# Tuning an antibody Fv against a bacterial molybdopterin synthase sulfur carrier subunit

The surface this antibody covered on the molybdopterin synthase sulfur carrier subunit ran from a partly hydrophobic strand face to the flexible C-terminal tail, with lysines and aspartates along one edge. All structures and binding effects here were computed rather than measured, so they may be mistaken.

Target sequence: MGINILYFGMLAEISGQANEIWTINDGLSVGDLKKLILEKYPAMGEKKFKVAVNQQIADDQTFVSTQSEVALLPPFAGG

Starting Fv: VH: DVQLQESGPGLVKPSQSLSLTCTVTGYSDTINTYYNWIRQFPGNKLEWMGYIFYSGITNYNPSLKSRISITRDTSKNQFFLQLNSVTTEDTATYYCAIYTETDSYWGQGTLVTVSA VL: DIVLTQSPTIMSVSPGEKVTLTCSASSSDPDSDFYWYQQKPGSSPKVWIYSTSNLASGVPARFSGSGSGTSYSLTISSMEAEDAASYFCLQDAELDITFGGGTKLELK

Modelled complex:
Amino acid sequence: MGINILYFGMLAEISGQANEIWTINDGLSVGDLKKLILEKYPAMGEKKFKVAVNQQIADDQTFVSTQSEVALLPPFAGG
Amino acid sequence: DVQLQESGPGLVKPSQSLSLTCTVTGYSDTINTYYNWIRQFPGNKLEWMGYIFYSGITNYNPSLKSRISITRDTSKNQFFLQLNSVTTEDTATYYCAIYTETDSYWGQGTLVTVSA
Amino acid sequence: DIVLTQSPTIMSVSPGEKVTLTCSASSSDPDSDFYWYQQKPGSSPKVWIYSTSNLASGVPARFSGSGSGTSYSLTISSMEAEDAASYFCLQDAELDITFGGGTKLELK
Repeated sequence: MGINILYFGMLAEISGQANEIWTINDGLSVGDLKKLILEKYPAMGEKKFKVAVNQQIADDQTFVSTQSEVALLPPFAGG
Repeated sequence: DVQLQESGPGLVKPSQSLSLTCTVTGYSDTINTYYNWIRQFPGNKLEWMGYIFYSGITNYNPSLKSRISITRDTSKNQFFLQLNSVTTEDTATYYCAIYTETDSYWGQGTLVTVSA
Repeated sequence: DIVLTQSPTIMSVSPGEKVTLTCSASSSDPDSDFYWYQQKPGSSPKVWIYSTSNLASGVPARFSGSGSGTSYSLTISSMEAEDAASYFCLQDAELDITFGGGTKLELK
């Protein structure tokens, strides 16, 4: 039905949920998805989070398909 | 307090596999944690080798990707490094480290020498 | 792919002097995150500065970090004996995590 977005750590606190399902067009990049996420949750823009697609860390150029699992991971090292 | 301890053989022959264990104590909240291996060569150069995230997501240094594996045993609060097909260039001090949401913790390091 | 260059390799500084350590990246990515690590002889590295400018817990206020793009620095406003150590920068660029070669800071 769509992309399942999983939120970990403080990212889940910002979104208010552990996951949500988004309906998106095919051919959306991780970079594009990040922009959409930050439009919905501007407070996440204060953090350097990582993105994984189907259990693999992804860069902005990675494409996301319908039925993908996308995970947002907290910053690598914290303070 | 949180402590990490590397363990494993200090001497490995070329072409064999290097296997190390990191045992974590004093840390019970394992969610949202990155479990890392880092090595330091003679001459002090540091290399990040890879991590496994709490959920099982891995990320490996591209230069090592064909021969590295990082895994966890959550029941024992341990995580592991396996590096296959070692050469003398893999001689280094190996550190395990965890990065939590608020802090980072490193082991003391263990020297692994690769020699015939 | 990404190379972090730290110069000089060794820096000798008198007590009370201002110290600036630099780290240059071969390329920049707006999603990259930068760190500084301190390592004393016989000890493991410690995160000293995270996300470019934030001091890790317990780091003295005389330390600061700054930078953007491909150019980053760690500054000590007044050198103390306990600051003598090796300092490494690190870039976390999504898929690549890379350390710089380090600068050994010595007390003159």

Numbering runs sequentially along each chain. Each candidate was compared with the parent sequence, meaning the best design up to that point.

## Candidate 1

It was through heavy-chain N32F+I57V+N59E+E101F that the binder was modified, and its predicted affinity fell steeply. In the parent, heavy-chain N32 hydrogen-bonded to the backbone of target G9, while heavy-chain I57 lay against target A52, Q55, I57 and L73. Phenylalanine cannot make that side-chain bond, and valine has less reach. The variant had no reliable pose, though, so the cause stayed uncertain.

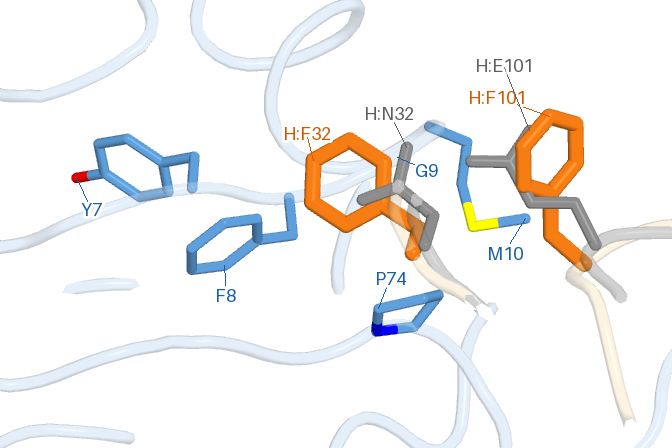
Heavy-chain N32F+E101F laid onto the parent's pose near target F8, G9, M10 and P74, with old side chains gray, new ones orange and target residues blue. Here and below, any dashes link polar atoms that lie close in one sampled model; some don't hold up in repeat predictions, and the text doesn't count them.

## Candidate 2

The variant with heavy-chain F53M+Y99W and light-chain P30L+I97L was predicted to bind far less strongly. Heavy-chain F53 had spanned target F8, L73 and P74, whereas methionine reached only L73. The new tryptophan kept target F76 but lost A77, and light-chain L30 lost a backbone hydrogen bond to target K48. Light-chain L97 still met F76. Losing a broad, flat ring from a hydrophobic patch was one plausible cost among several.

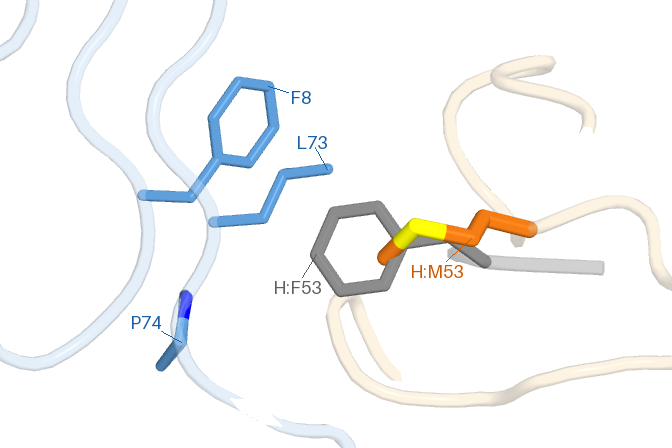
Heavy-chain F53M beside target F8, L73 and P74.

## Candidate 3

The takeaway for heavy-chain Y34I+I57L was that predicted binding deteriorated sharply. Heavy-chain Y34 had rested against target K50, L73 and F76 and hydrogen-bonded to the backbone of P74. Isoleucine, shorter and without a hydroxyl, only grazed the target. Heavy-chain L57 kept the same neighbours as before, making the lost tyrosine the likelier explanation.

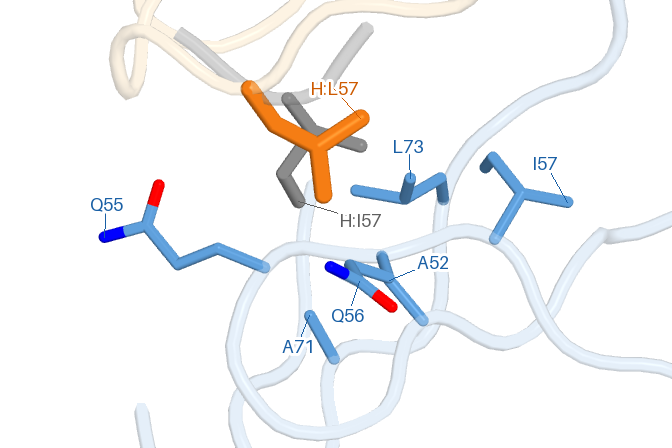
Heavy-chain I57L among target A52, Q55, I57 and L73.

## Candidate 4

Per the model, binding after heavy-chain N36H+S55T moved upward relative to the parent. The histidine contacted target F76, as asparagine had. Threonine, with its extra methyl group, settled against target F8, which serine had only brushed. Heavy-chain Y54 also reached F8, and heavy-chain E101 gained a backbone hydrogen bond with target G78, although heavy-chain N32 lost packing. Better cover of F8 may have helped, and both swaps were carried forward.

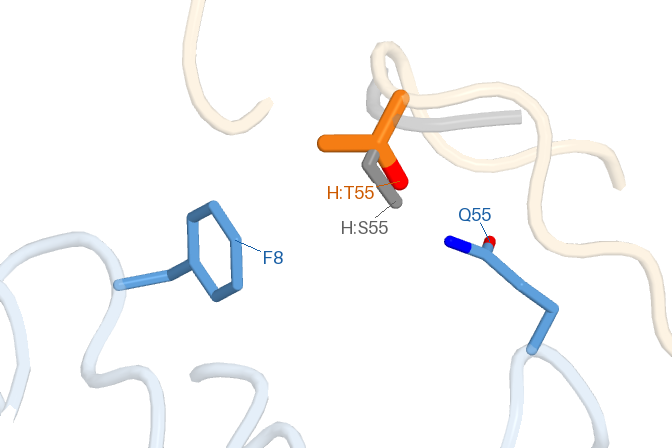
Heavy-chain S55T near target F8 and Q55.

## Candidate 5

With heavy-chain I31S+Y99E and light-chain S32A+E94Q, the binder was predicted to grip the target better. Heavy-chain E99 stayed against target F76 and added a hydrogen bond to the A77 backbone. Light-chain E94 had formed a salt bridge with target K34 but also sat near the like-charged D60. Neutral glutamine gave up both and touched the target only lightly. The other two positions had little or no contact. The new bond or reduced repulsion could explain the gain, and all four swaps entered the parent sequence.

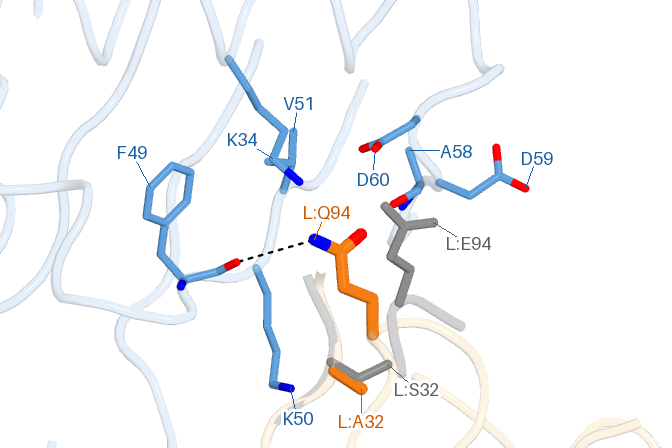
Light-chain E94Q+S32A with target K34, F49, K50, D59 and D60.

## Candidate 6

The computed call for heavy-chain F53S with light-chain D92N was that binding went far down. Serine made no lasting contact where the ring had covered target F8, L73 and P74. Nearby, heavy-chain N32 lost its bond to target G9 and heavy-chain Y34 left L73. Light-chain N92 also reduced a salt bridge with target K50 to a neutral hydrogen bond, so packing and charge may both have mattered.

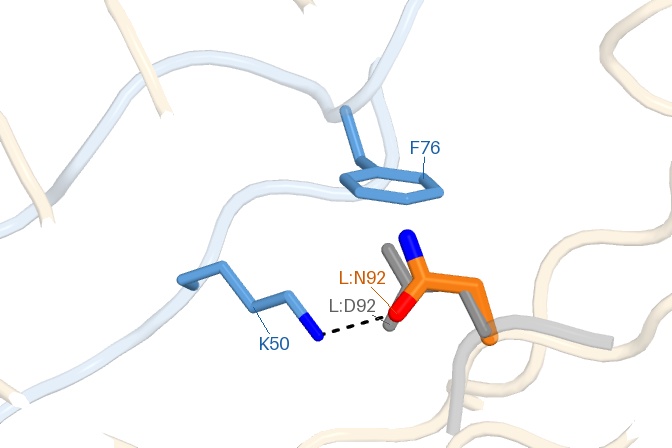
Light-chain D92N beside target K50 and F76.

## Candidate 7

Through heavy-chain Y34F+Y51W and light-chain D33T+Y50W the binder was modified again, and its predicted affinity held about steady. Heavy-chain F34 kept target L73 and F76 but lost K50 and the hydrogen bond to P74. Heavy-chain W51 traded target F76 for I57 and L73. Light-chain W50 extended along the tail to target G79, while light-chain T33 loosened from K48. The ring at heavy-chain 34 may have mattered more than its hydroxyl, unless the tryptophans compensated. The parent was retained.

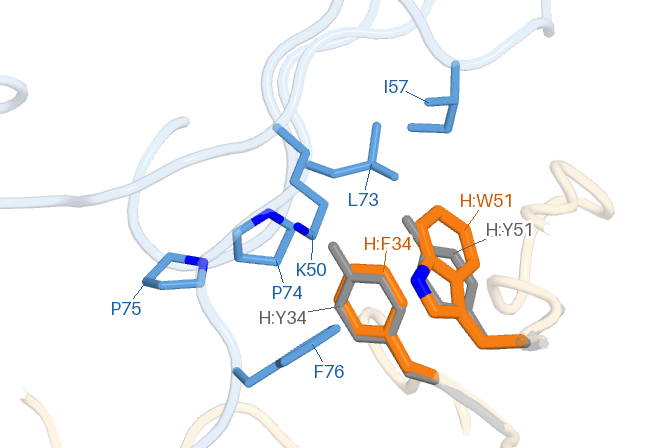
Heavy-chain Y34F+Y51W near target K50, I57, L73, P74 and F76.

## Candidate 8

The heavy-chain N32Y+Y51Q+F53I+I57F variant was expected to bind much less strongly. These positions had contacted target G9, K50, F76 and the hydrophobic face around F8 and L73. Removing two rings and adding two elsewhere may have spoiled the fit, but the model found no trustworthy pose from which to read new contacts.

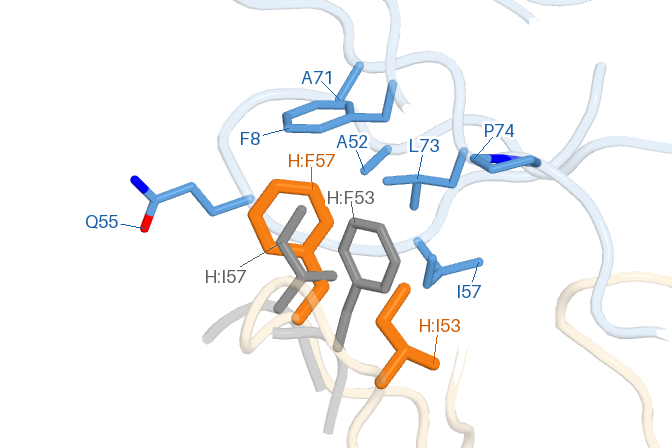
Heavy-chain I57F+F53I with target F8, A52, I57, L73 and P74.

## Candidate 9

For heavy-chain F53L+D103Y with light-chain P30L+L95S, the takeaway was a large deterioration in predicted binding. Heavy-chain L53 held target L73 but not F8 or P74, and heavy-chain N32 again lost its bond to G9. Light-chain S95 gave up leucine's packing against target I57 and D59. Light-chain L30 kept its backbone bond to K48, and heavy-chain Y103 made no stable contact. Reduced packing at two sites was the likely problem.

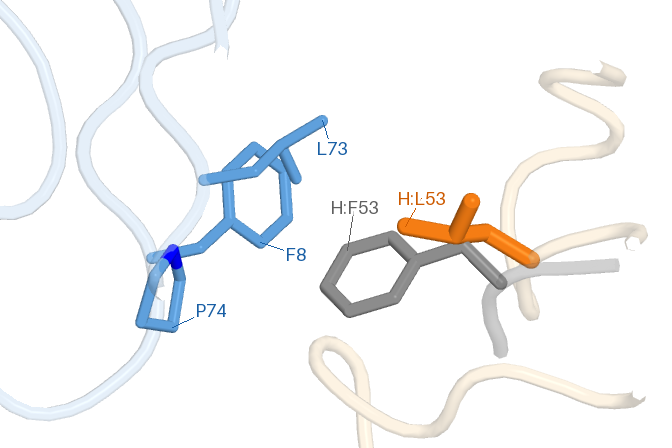
Heavy-chain F53L facing target F8, L73 and P74.

## Candidate 10

Per the model, heavy-chain F53I with light-chain D33I moved binding well below the parent's. Light-chain I33 kept target K48 and added P75, although it removed a negative charge beside that lysine. Heavy-chain I53 reached only target L73, and heavy-chain N32 and Y34 lost G9 and L73, respectively. This suggested that hydrophobicity alone was insufficient at heavy-chain 53, where the ring may also have positioned its neighbours.

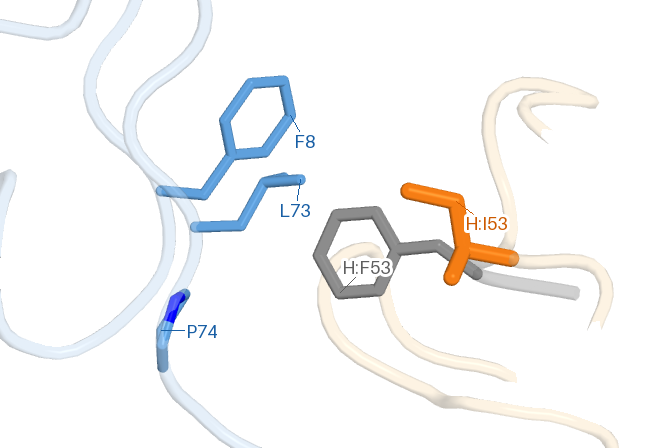
Heavy-chain F53I next to target F8, L73 and P74.

## Candidate 11

With heavy-chain N59V+E99Y and light-chain D33F+Y35F, the binder was expected to grip the target worse. Restoring tyrosine at heavy-chain 99 kept target F76 but removed the hydrogen bond to A77. Light-chain F35 drew back from F76, as did heavy-chain H36. Heavy-chain V59 still met target I57, and light-chain F33 kept K48 and added P75. A looser hold on the tail may have outweighed the added packing.

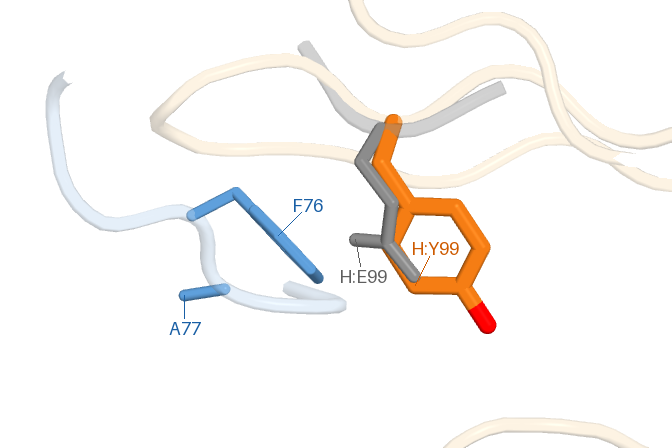
Heavy-chain E99Y beside target F76 and A77.

## Candidate 12

The model's call for heavy-chain H36N+T102Y with light-chain A93T+L95T was that binding went up. The swapped residues explained little. Heavy-chain N36 eased off target F76, heavy-chain Y102 only skimmed the target, light-chain T93 made no regular contact, and light-chain T95 kept target I57 and D59.

The benefit may have been indirect. Heavy-chain T100 gained a backbone hydrogen bond with target G78, heavy-chain E99 packed against A77, and light-chain Q94 reached F49. All four swaps were carried forward, returning heavy-chain 36 to its original asparagine.

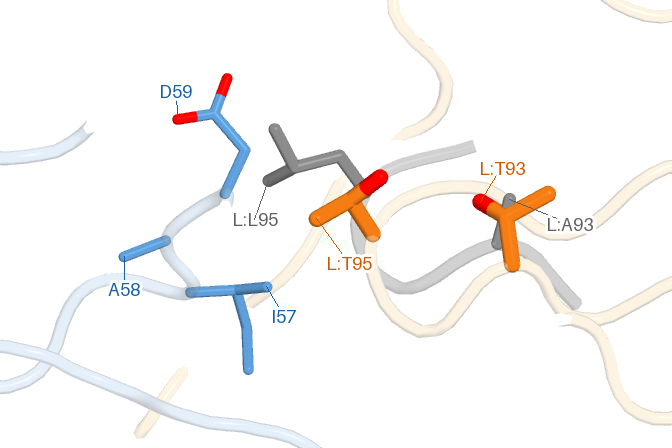
Light-chain L95T+A93T near target I57, A58 and D59.

## Candidate 13

It was through heavy-chain Y34N+F53L+N59S and light-chain Y50R that this candidate differed, and its predicted affinity fell heavily. Heavy-chain N34 and light-chain R50 found backbone hydrogen bonds along the target's tail, but lost the tyrosines' packing. Heavy-chain L53 again met only target L73, and heavy-chain S59 slipped from target I57. New polar bonds apparently could not make up for the missing aromatic surface.

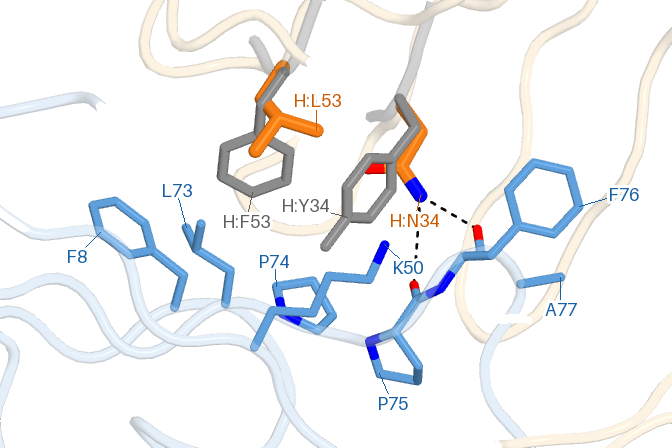
Heavy-chain Y34N+F53L with target F8, K50, L73, P74, P75 and F76.

## Candidate 14

The variant with heavy-chain Y51W+T100Y+Y102S and light-chain D92Q was predicted to bind less strongly. Heavy-chain W51 broadened its contact from target K50 to include I57, L73 and F76. However, heavy-chain Y100 lost the backbone bond with target G78, which shifted to heavy-chain E101, and light-chain Q92 replaced the K50 salt bridge with a hydrogen bond. Heavy-chain S102 remained peripheral. Because Y51W had also appeared in the unchanged outcome of candidate 7, the lost charge or rearranged loop seemed the likelier cause.

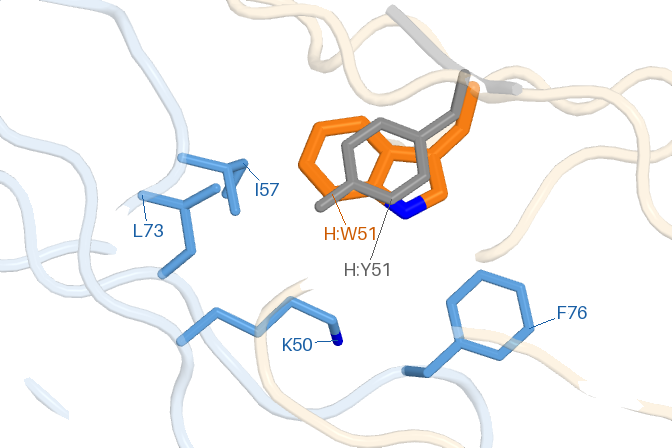
Heavy-chain Y51W among target K50, I57, L73 and F76.

## Candidate 15

The takeaway for heavy-chain F53L with light-chain Y50L was that modelled binding deteriorated greatly. Light-chain L50 still lay against target G78 and G79. Heavy-chain L53 lost target F8 and P74, and heavy-chain N32 and Y34 once more let go of G9 and L73. That recurring pattern pointed to the missing phenylalanine, although it was never swapped alone.

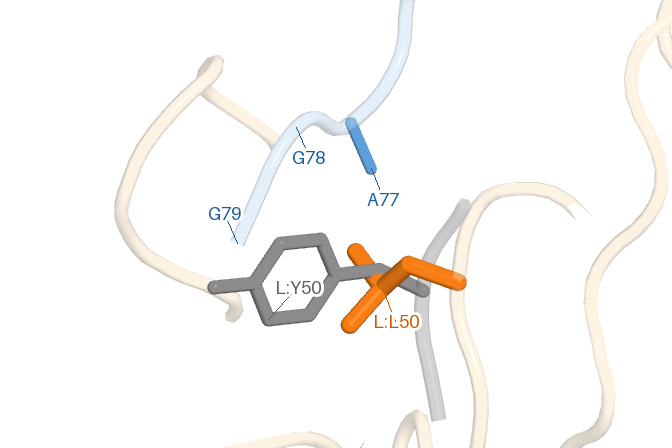
Light-chain Y50L along target A77, G78 and G79.

## Candidate 16

Per the model, binding after heavy-chain Y54F+T58I+N59G+T100N moved neither up nor down to any clear degree. Heavy-chain F54 still covered target F8, suggesting the hydroxyl was dispensable, and heavy-chain N100 preserved the backbone bond with G78. Heavy-chain G59 lost packing against target I57, perhaps offset by new backbone bonds from heavy-chain I58 to target Q55 and I57. The parent stayed in place.

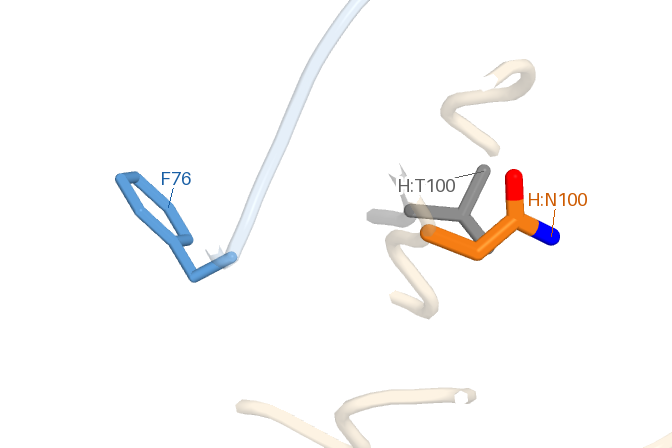
Heavy-chain T100N near target F76.

## The final design and what the target favors

The best design was candidate 12, which had a confidently modelled interface and was predicted to bind far better than the start. It carried heavy-chain I31S+S55T+Y99E+T102Y and light-chain S32A+A93T+E94Q+L95T.

Final Fv: VH: DVQLQESGPGLVKPSQSLSLTCTVTGYSDTSNTYYNWIRQFPGNKLEWMGYIFYTGITNYNPSLKSRISITRDTSKNQFFLQLNSVTTEDTATYYCAIETEYDSYWGQGTLVTVSA VL: DIVLTQSPTIMSVSPGEKVTLTCSASSSDPDADFYWYQQKPGSSPKVWIYSTSNLASGVPARFSGSGSGTSYSLTISSMEAEDAASYFCLQDTQTDITFGGGTKLELK

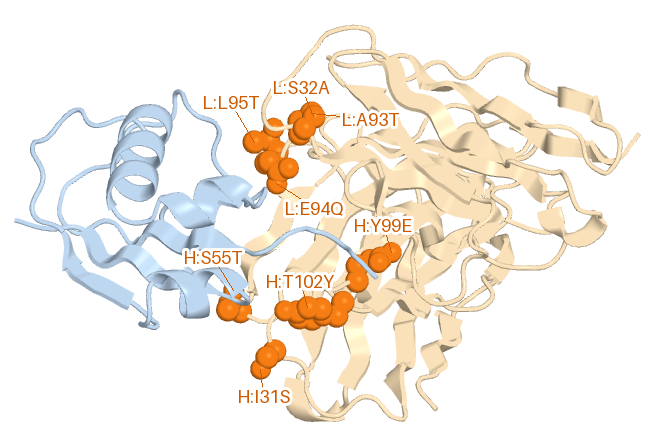
The final complex, with the target pale blue, the binder pale orange and side chains that differ from the start as orange spheres.

Since swaps always came in groups, the preferences for individual positions remain inferences. Above all, the predictions favored aromatic cover of target F8, L73, P74 and F76, with phenylalanine at heavy-chain 53 and tyrosine, or possibly phenylalanine, at heavy-chain 34. Heavy-chain Y54, T55 and I57 completed the cover of the hydrophobic face, while heavy-chain N32 bonded to target G9.

Along the target's tail, the predictions favored heavy-chain E99 and light-chain Y35 against F76 and A77, plus a heavy-chain 100 backbone able to pair with G78, as with threonine or asparagine. At the charged edge, they favored light-chain D92 opposite target K50, neutral glutamine at light-chain 94, and enough side chain at light-chain 95 to meet target I57 and D59.

The changes to avoid, by these predictions, were non-aromatic residues at heavy-chain 34 or 53 and, less certainly, bulky rings at heavy-chain 32 or 100 and loss of the charge facing target K50.